Mutating a nanobody against a Streptomyces STAS domain protein

The target is a STAS domain-containing protein from Streptomyces.

Target sequence: MQRRDSDHHSLRIQHTLYPAAYLLRLIGDTHPTSHELAAAFQHADAWALPLIVDLSALGFGDEELLRRLLHAHRTGLTLIGPISDSFQRRLDTTGVTDLFTIRPTLDAALDSPGRGRR

Starting nanobody, numbered sequentially along the chain: QVQLQESGGGLVQAGGSLRLSCAASGSIFGIFKMGWYRQAPGKQRELLASILDNGRITYADSVKDRFTISRDNAKNTVYLQINSLKPEDTAVYYCNSIQFVEGDGVAFYWGQGTQVTVSS

Folding the sequences together gives this model.
């Protein structure tokens, strides 16, 4: 396994398919040169299901993660918190915190999948 | 490609008011957020106010009693009314937007800024 390149690869991404939703769980930190994030969102999108992104084990989230979440928001996105202090600060300073639906648990997110309930 | 153009800055006496405008032009496919920031010499750029595509408005605590953001969706223009100005409000004021771009991307755009100078 070769993870020793100059970029820090501290991100793990878990994929889980549910009957009515696709879950991505992000564990660790994102970085601008990580291709794993882009690939994970593209793979999730291919299932054409509401997307749940679990951020409860995320530390640092960069601008690219925010761009991906904003893109996913338009087609149906639920986040699982708690949101790390650093990523919460990014949302707040960017002025977009209130765009996202954030649930405290996976069960809560699965009980209200997608964004069409409002 | 999108361009943001700020206007309405200038020199004003303490206690005075200004209305800043920011017009978005170009290939606009969908705006998630427009907002106002400022940066004083030697300081970090700070968010003052934002308005989201769902209508939600947020203000920084430091300005919420004196500043008002509004938008004209037909003109893709956002405004910042800045009242009861103090010398510490002296800064370059920047408009920002977050929007879709061609090819399903999301882009952050910044204006070039407009100077506000408050004399005592």
């Amino acid at each position: 396994m070769q993870r020793r390149d100059s970029d820090h690869h501290s991100l793990r991404i878990q994929h889980t398919l549910y009957p009515a939703a696709y879950l991505l769980r992000l564990i660790g930190d994102t970085h601008p040169t990580s291709h794993e994030l882009a690939a994970a969102f593209q793979h999730a999108d291919a299932w054409a299901l509401p997307l749940i992104v679990d951020l409860s084990a995320l530390g640092f989230g960069d601008e690219e993660l925010l761009r991906r979440l904003l893109h996913a928001h338009r087609t149906g996105l639920t986040l699982i918190g708690p949101i790390s202090d650093s990523f919460q600060r990014r949302l707040d300073t960017t002025g977009v915190t209130d765009l996202f639906t954030i649930r405290p648990t996976l069960d809560a997110a699965l009980d209200s999948p997608g964004r069409g309930r409002r | 490609q999108v361009q943001l153009q700020e206007s309405g800055g200038g020199l004003v006496q303490a206690g005075g008011s200004l209305r800043l405008s920011c017009a978005a032009s170009g290939s606009i496919f969908g705006i998630f957020k427009m907002g106002w920031y400022r940066q004083a010499p030697g300081k970090q750029r700070e968010l003052l106010a934002s308005i989201l595509d769902n209508g939600r408005i947020t203000y920084a605590d430091s300005v919420k009693d004196r500043f008002t953001i509004s938008r004209d969706n037909a003109k893709n223009t956002v405004y910042l009314q800045i009242n009861s100005l103090k010398p510490e409000d002296t800064a370059v004021y920047y408009c920002n937007s977050i929007q879709f771009v061609e090819g399903d991307g999301v882009a952050f755009y910044w204006g070039q800024g407009t100077q506000v100078t408050v004399s005592s």

All structures and binding effects here are computed predictions, not measurements.

Mutant 1. The mutation is alanine 107 to glycine in the binder's CDR3, where the alanine only grazes the target's Arg67. The mutant is predicted to bind more tightly than the starting design and becomes the current lead. Glycine grazes Arg67 too, so contacts do not explain the gain. Its greater backbone freedom may help the loop settle.

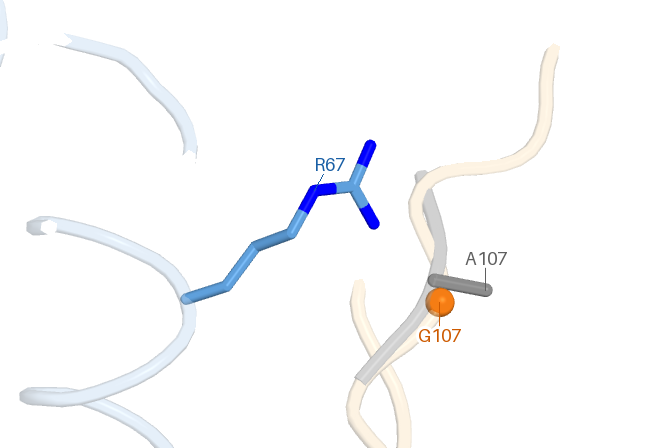
Alanine 107 to glycine beside Arg67, with the old side chain in gray, the new one in orange and target residues in blue. Throughout, dashed lines are the polar contacts of just the one model drawn; the text goes by what most predictions agree on, which may be fewer bonds.

Mutant 2. Two CDR3 mutations come together: isoleucine 98 to threonine and valine 106 to aspartate. The binder's Ile98 rests on the target's Leu70, while Val106 lies against Leu70 and His71 and hydrogen-bonds to Arg67 through its backbone. According to the prediction, the mutant binds far worse than the current lead, and it is dropped. No reliable complex emerges. Both mutations bring polar groups to a hydrophobic leucine, which is probably costly, but their effects cannot be separated.

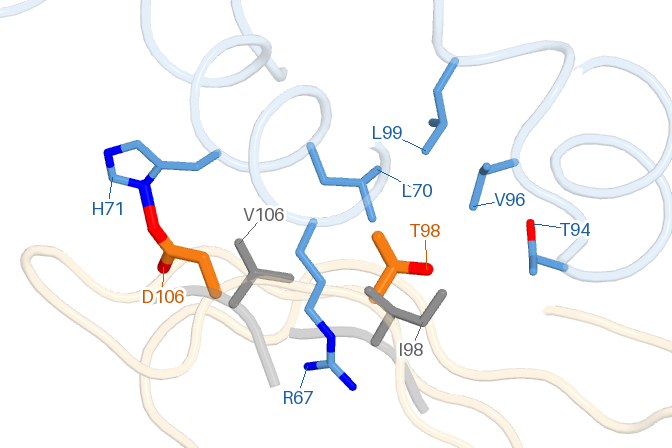
Isoleucine 98 to threonine and valine 106 to aspartate, with target residues including Arg67, Leu70 and His71.

Mutant 3. This mutant changes glycine 105 to aspartate and phenylalanine 108 to isoleucine, both in CDR3. Gly105 brushes the target's His71, and Phe108 covers Glu63, Leu66, Arg67 and Leu70 on the same helix. With both mutations present, the binder's hold is expected to loosen greatly, so neither is kept. Its placement becomes uncertain. Isoleucine may cover less of the helix than a broad ring does, or aspartate may strain the loop.

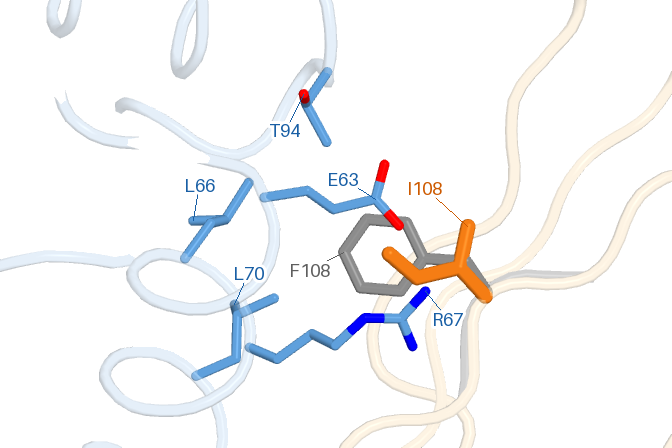
Phenylalanine 108 to isoleucine, with the mutant laid onto the earlier design's pose near Glu63, Leu66, Arg67 and Leu70.

Mutant 4. In CDR1 we change lysine 33 to arginine. The lysine hydrogen-bonds to the backbone of the target's Thr94 and leans on Val96. Predicted binding is much looser than for the current lead, and lysine stays. The mutant has no dependable pose. Since the positive charge is preserved, shape is the likely problem: arginine's wide, flat tip may not fit where lysine's small amine does.

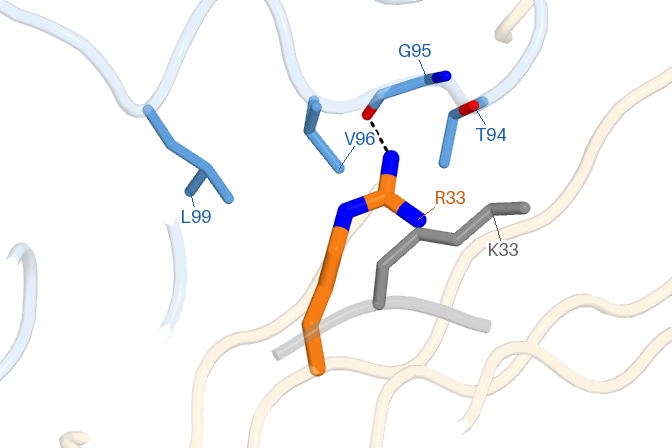
Lysine 33 to arginine near the target's Thr94, Gly95 and Val96.

Mutant 5. Here CDR3 carries valine 106 to leucine and phenylalanine 108 to leucine. Both original side chains touch the target's Leu70, with Val106 also meeting His71 and Phe108 reaching Glu63, Leu66 and Arg67. The prediction has this mutant binding far worse than the current lead, and it is set aside. It cannot be placed with confidence. Both positions remain hydrophobic, which suggests that shape matters at one or both.

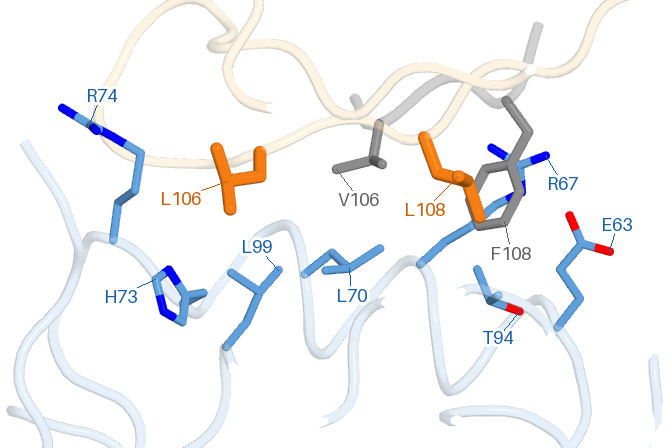
Valine 106 to leucine and phenylalanine 108 to leucine, with target residues including Glu63, Arg67 and Leu70.

Mutant 6. We pair serine 50 to glutamine in CDR2 with glycine 107 to glutamate in CDR3. Ser50 hydrogen-bonds to the backbone of the target's Gly95, and Gly107 lightly touches Arg67. Given these mutations, the modelled hold weakens sharply, and the current lead stands. No trustworthy arrangement is found. Glutamine may be too long for serine's place, or glutamate may cost the loop its flexibility.

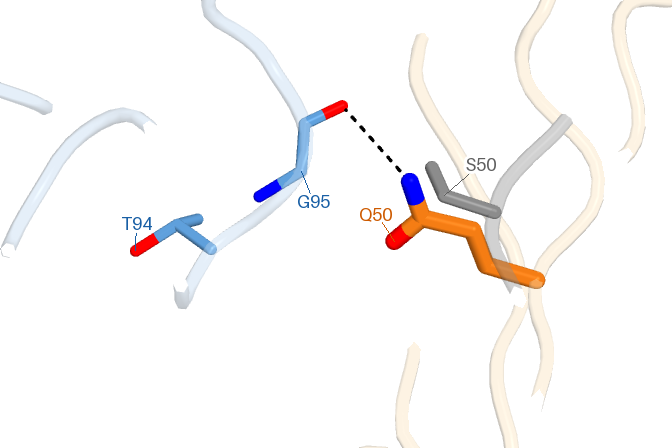
Serine 50 to glutamine beside the target's Thr94 and Gly95.

Mutant 7. The mutation is asparagine 54 to tyrosine, at a CDR2 position that in the current lead only skims the target's Asp98 and Leu99. The mutant is predicted to be on par with the lead, so asparagine is retained. Tyr54 hydrogen-bonds to the Asp98 backbone and reaches the target's Arg117, while the binder's Leu52 loses contact with Val96. These changes may simply cancel.

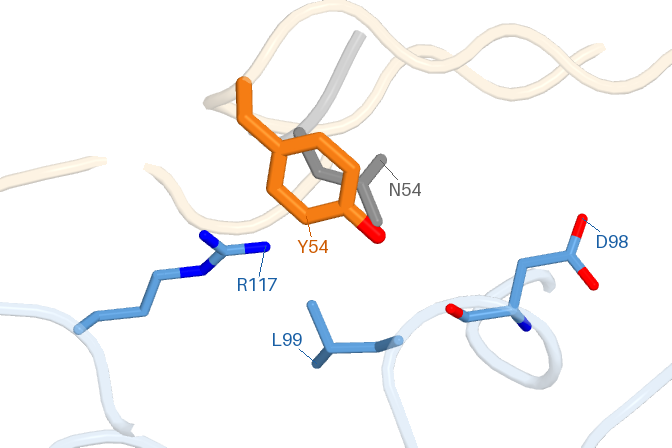
Asparagine 54 to tyrosine with the target's Asp98, Leu99 and Arg117.

Mutant 8. Now valine 106 to leucine is made alone, replacing the side chain that sits against the target's Leu70 and His71. According to the prediction, binding is far worse than for the current lead, and valine stays. The pose is again unreliable. This position seems to need a compact side chain, as one extra carbon and a shifted branch are enough to upset it. This mutation could account for mutant 5 by itself, so we cannot judge leucine at 108.

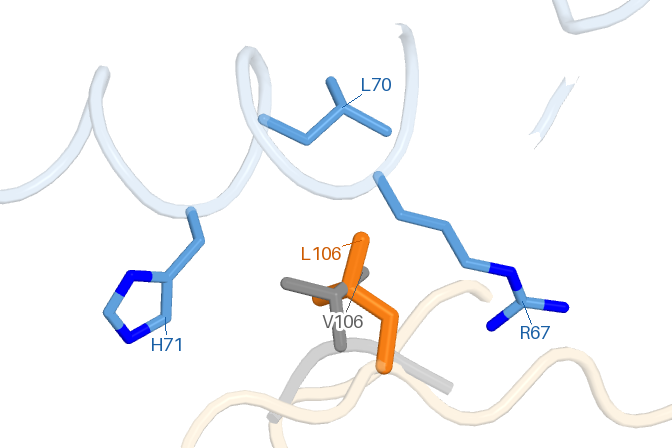
Valine 106 to leucine next to the target's Arg67, Leu70 and His71.

Mutant 9. We combine phenylalanine 32 to asparagine in CDR1 with arginine 56 to lysine in CDR2. Phe32 presses on the target's Leu70 and His73, and Arg56 forms a salt bridge with its Asp98. With the pair in place, the hold is expected to tighten, and this mutant becomes the current lead. Asn32 only brushes Leu70, His73 and Leu99, and Lys56 touches Asp98 without the salt bridge. Thinner contacts do not explain a gain. Removing the ring may relieve crowding, but neither mutation can be credited alone.

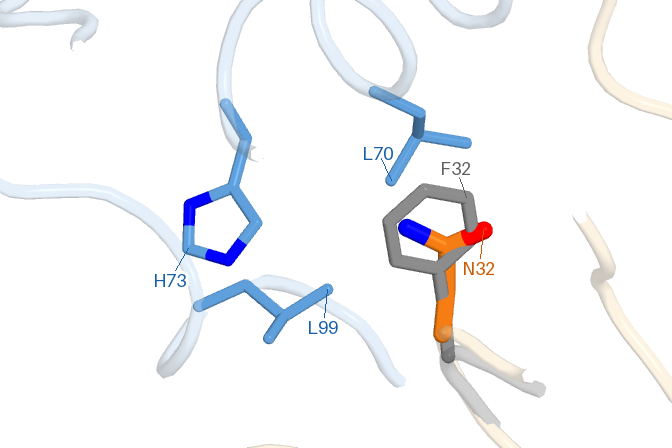
Phenylalanine 32 to asparagine near the target's Leu70, His73 and Leu99.

Mutant 10. In CDR3 we change aspartate 104 to serine. The aspartate lies against the target's His71 and hydrogen-bonds to it through its own backbone. Predicted binding is about level with the current lead, which is unchanged. Serine makes only faint contact with His71, while the binder's Ser50 settles against Gly95. The aspartate's charge appears to matter little.

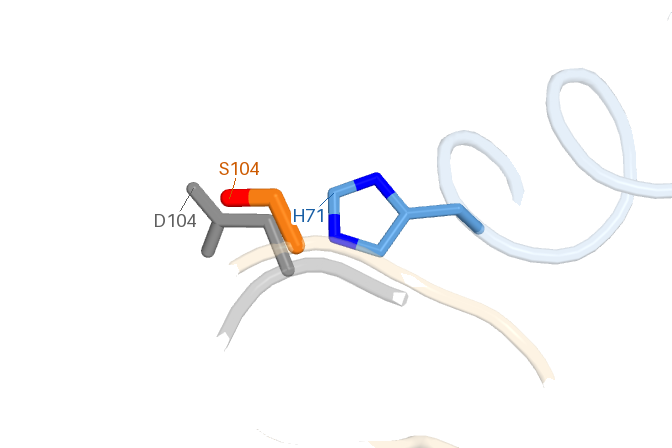
Aspartate 104 to serine beside the target's His71.

Mutant 11. The mutations are glycine 30 to glutamate in CDR1 and glycine 107 to asparagine in CDR3. Gly30 has no consistent contact with the target, and Gly107 just reaches its Arg67. The prediction puts binding far below that of the current lead, and both glycines stay. No convincing complex forms. Glycine permits backbone angles that other residues resist, so either mutation could distort its loop.

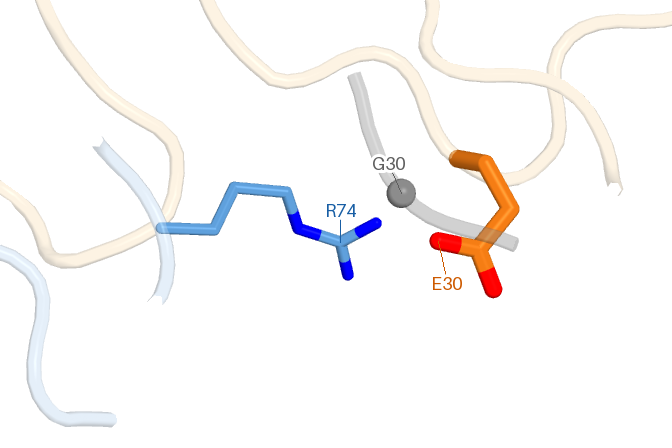
Glycine 30 to glutamate with the target's Arg74.

Mutant 12. We change phenylalanine 108 to proline, replacing the CDR3 ring that spans the target's Glu63, Leu66, Arg67 and Leu70. With proline present, the hold is predicted to loosen drastically, and the mutant is discarded. Its position on the target is unresolved. Proline both removes a broad contact surface and constrains the backbone, and either could be responsible.

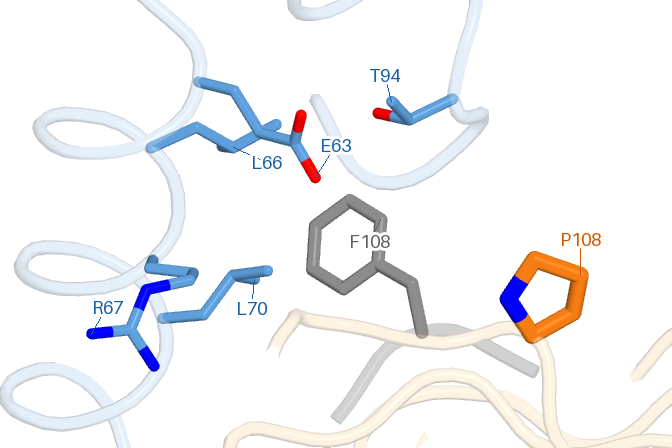
Phenylalanine 108 to proline near the target's Glu63, Leu66, Arg67 and Leu70.

Mutant 13. In CDR1 we change asparagine 32 to isoleucine. The asparagine makes only glancing contact with the target's Leu70, His73 and Leu99. The mutant is predicted to bind much more tightly than the current lead and takes its place. Ile32 sits firmly on Leu70 and His73. The binder's Asp53 and Phe100 also gain contact with His73, and Ser50 with Gly95. A medium-sized hydrophobic side chain probably fills this spot better than polar asparagine, without the bulk of phenylalanine.

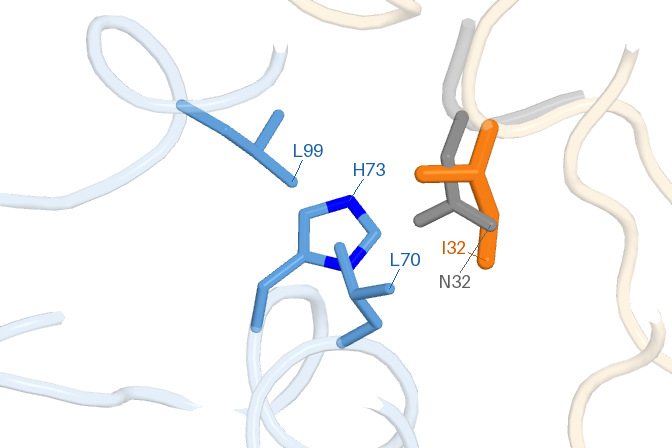
Asparagine 32 to isoleucine with the target's Leu70, His73 and Leu99.

Mutant 14. The mutation is threonine 58 to serine in CDR2, where the threonine hydrogen-bonds to the target's Asp98. According to the prediction, the mutant binds about as well as the current lead, so it is not adopted. Serine keeps a hydroxyl group but only grazes Asp98. The lost bond seems to be worth little, perhaps because water can replace it.

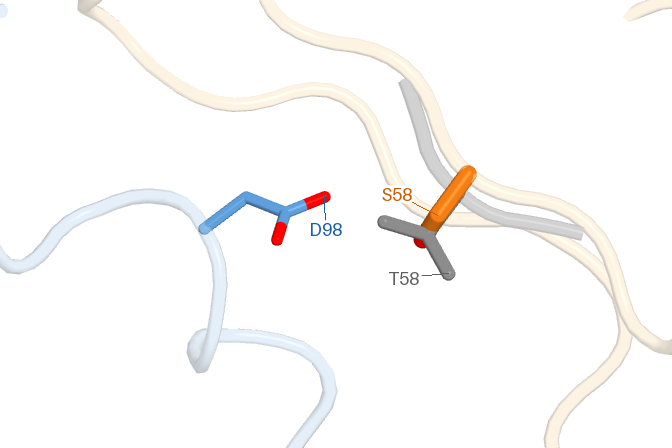
Threonine 58 to serine beside the target's Asp98.

Mutant 15. Also in CDR2, we change leucine 52 to phenylalanine. The leucine nestles against the target's Val96, Asp98 and Leu99. With phenylalanine there, the hold is expected to weaken greatly, and leucine stays. The ring touches Gly95, Val96 and Leu99. Elsewhere on the binder, Lys33 shifts from Val96 to Gly95, Ile32 loses His73, and Ser50 no longer lies snugly on Gly95. The larger side chain likely pushes its neighbors out of position.

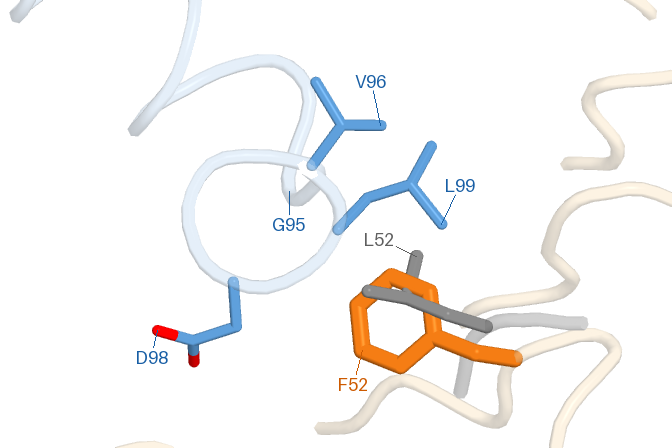
Leucine 52 to phenylalanine among the target's Gly95, Val96, Asp98 and Leu99.

Mutant 16. We change leucine 52 to tyrosine, again replacing the contact with the target's Val96, Asp98 and Leu99. Predicted binding is far looser than for the current lead, which stands. Tyr52 touches Gly95 and Leu99 and hydrogen-bonds to the Gly95 backbone, and the binder's Thr58 moves against Asp98. However, Ile32, Lys33 and Ser50 lose the same contacts as with phenylalanine. An aromatic ring seems too bulky here, even with an added hydrogen bond.

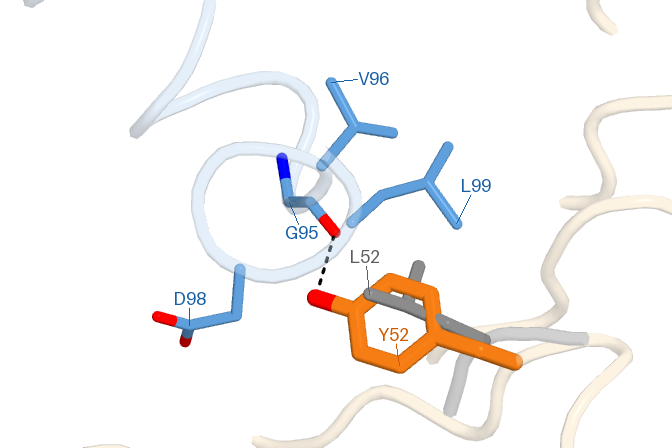
Leucine 52 to tyrosine among the target's Gly95, Val96, Asp98 and Leu99.

Mutant 17. The mutation is aspartate 53 to tyrosine in CDR2. The aspartate touches and hydrogen-bonds to the target's His73 and forms a salt bridge with Arg74. The prediction has the mutant binding worse than the current lead, and aspartate stays. Tyr53 keeps the His73 contacts and adds Leu99, but the salt bridge is gone. The binder's Ile32 also loses His73, and Asn54 and Thr58 lose their hydrogen bonds to the target's Asp98. Lost charge and added bulk probably both contribute.

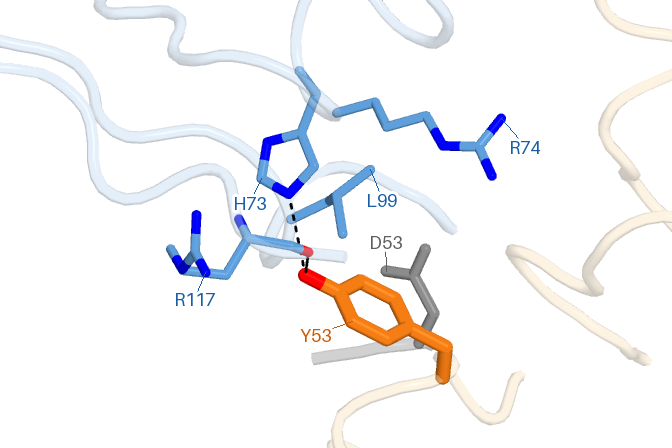
Aspartate 53 to tyrosine with target residues including His73, Arg74 and Leu99.

The best design overall is mutant 13, which carries phenylalanine 32 to isoleucine, arginine 56 to lysine and alanine 107 to glycine. Its modelled interface is confident, and it is predicted to bind far better than the starting nanobody.

Final sequence: QVQLQESGGGLVQAGGSLRLSCAASGSIFGIIKMGWYRQAPGKQRELLASILDNGKITYADSVKDRFTISRDNAKNTVYLQINSLKPEDTAVYYCNSIQFVEGDGVGFYWGQGTQVTVSS

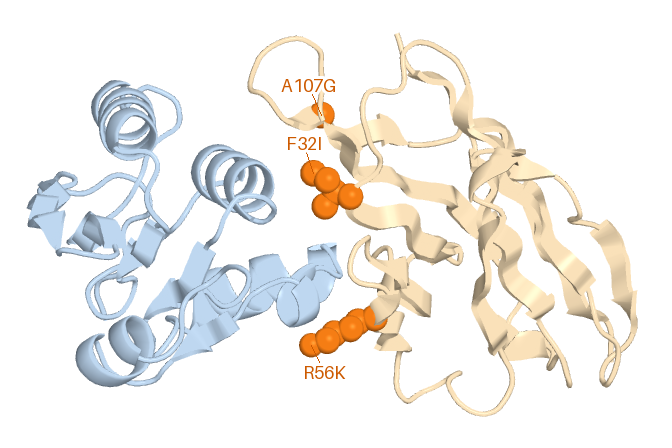
The whole final complex, with the target in pale blue, the binder in pale orange and the side chains that differ from the start as orange spheres.

The predictions favor a binder that covers two parts of the target. The first is the helix around Leu70, which suits closely fitted hydrophobic side chains: the binder's Ile32, Ile98, Val106 and Phe108 all meet that leucine, with Phe100 alongside on His71, His73 and Arg74. Isoleucine is the best residue tried at 32, position 106 favors compact valine, and 108 is best left as phenylalanine. Glycine is preferred at 107, and a small acidic residue at 53 complements the target's His73 and Arg74.

The second part runs from the target's Thr93 to Leu99. Here the binder's Lys33, Ser50, Asn54 and framework Tyr37 hydrogen-bond to the target's backbone, while Leu52 supplies a nonaromatic hydrophobic contact. Binder positions 54, 58 and 104 each tolerate the one substitution tried.

The predictions argue against arginine at 33, aromatic rings at 52, tyrosine at 53, leucine at 106 and proline at 108. Polar replacements at 98 and 106, a longer side chain at 50, and substitutions for the glycines at 30, 105 and 107 also call for caution, though these were tried only in pairs. Where the fit is close, the predictions favor matching a side chain's size and shape as carefully as its chemistry.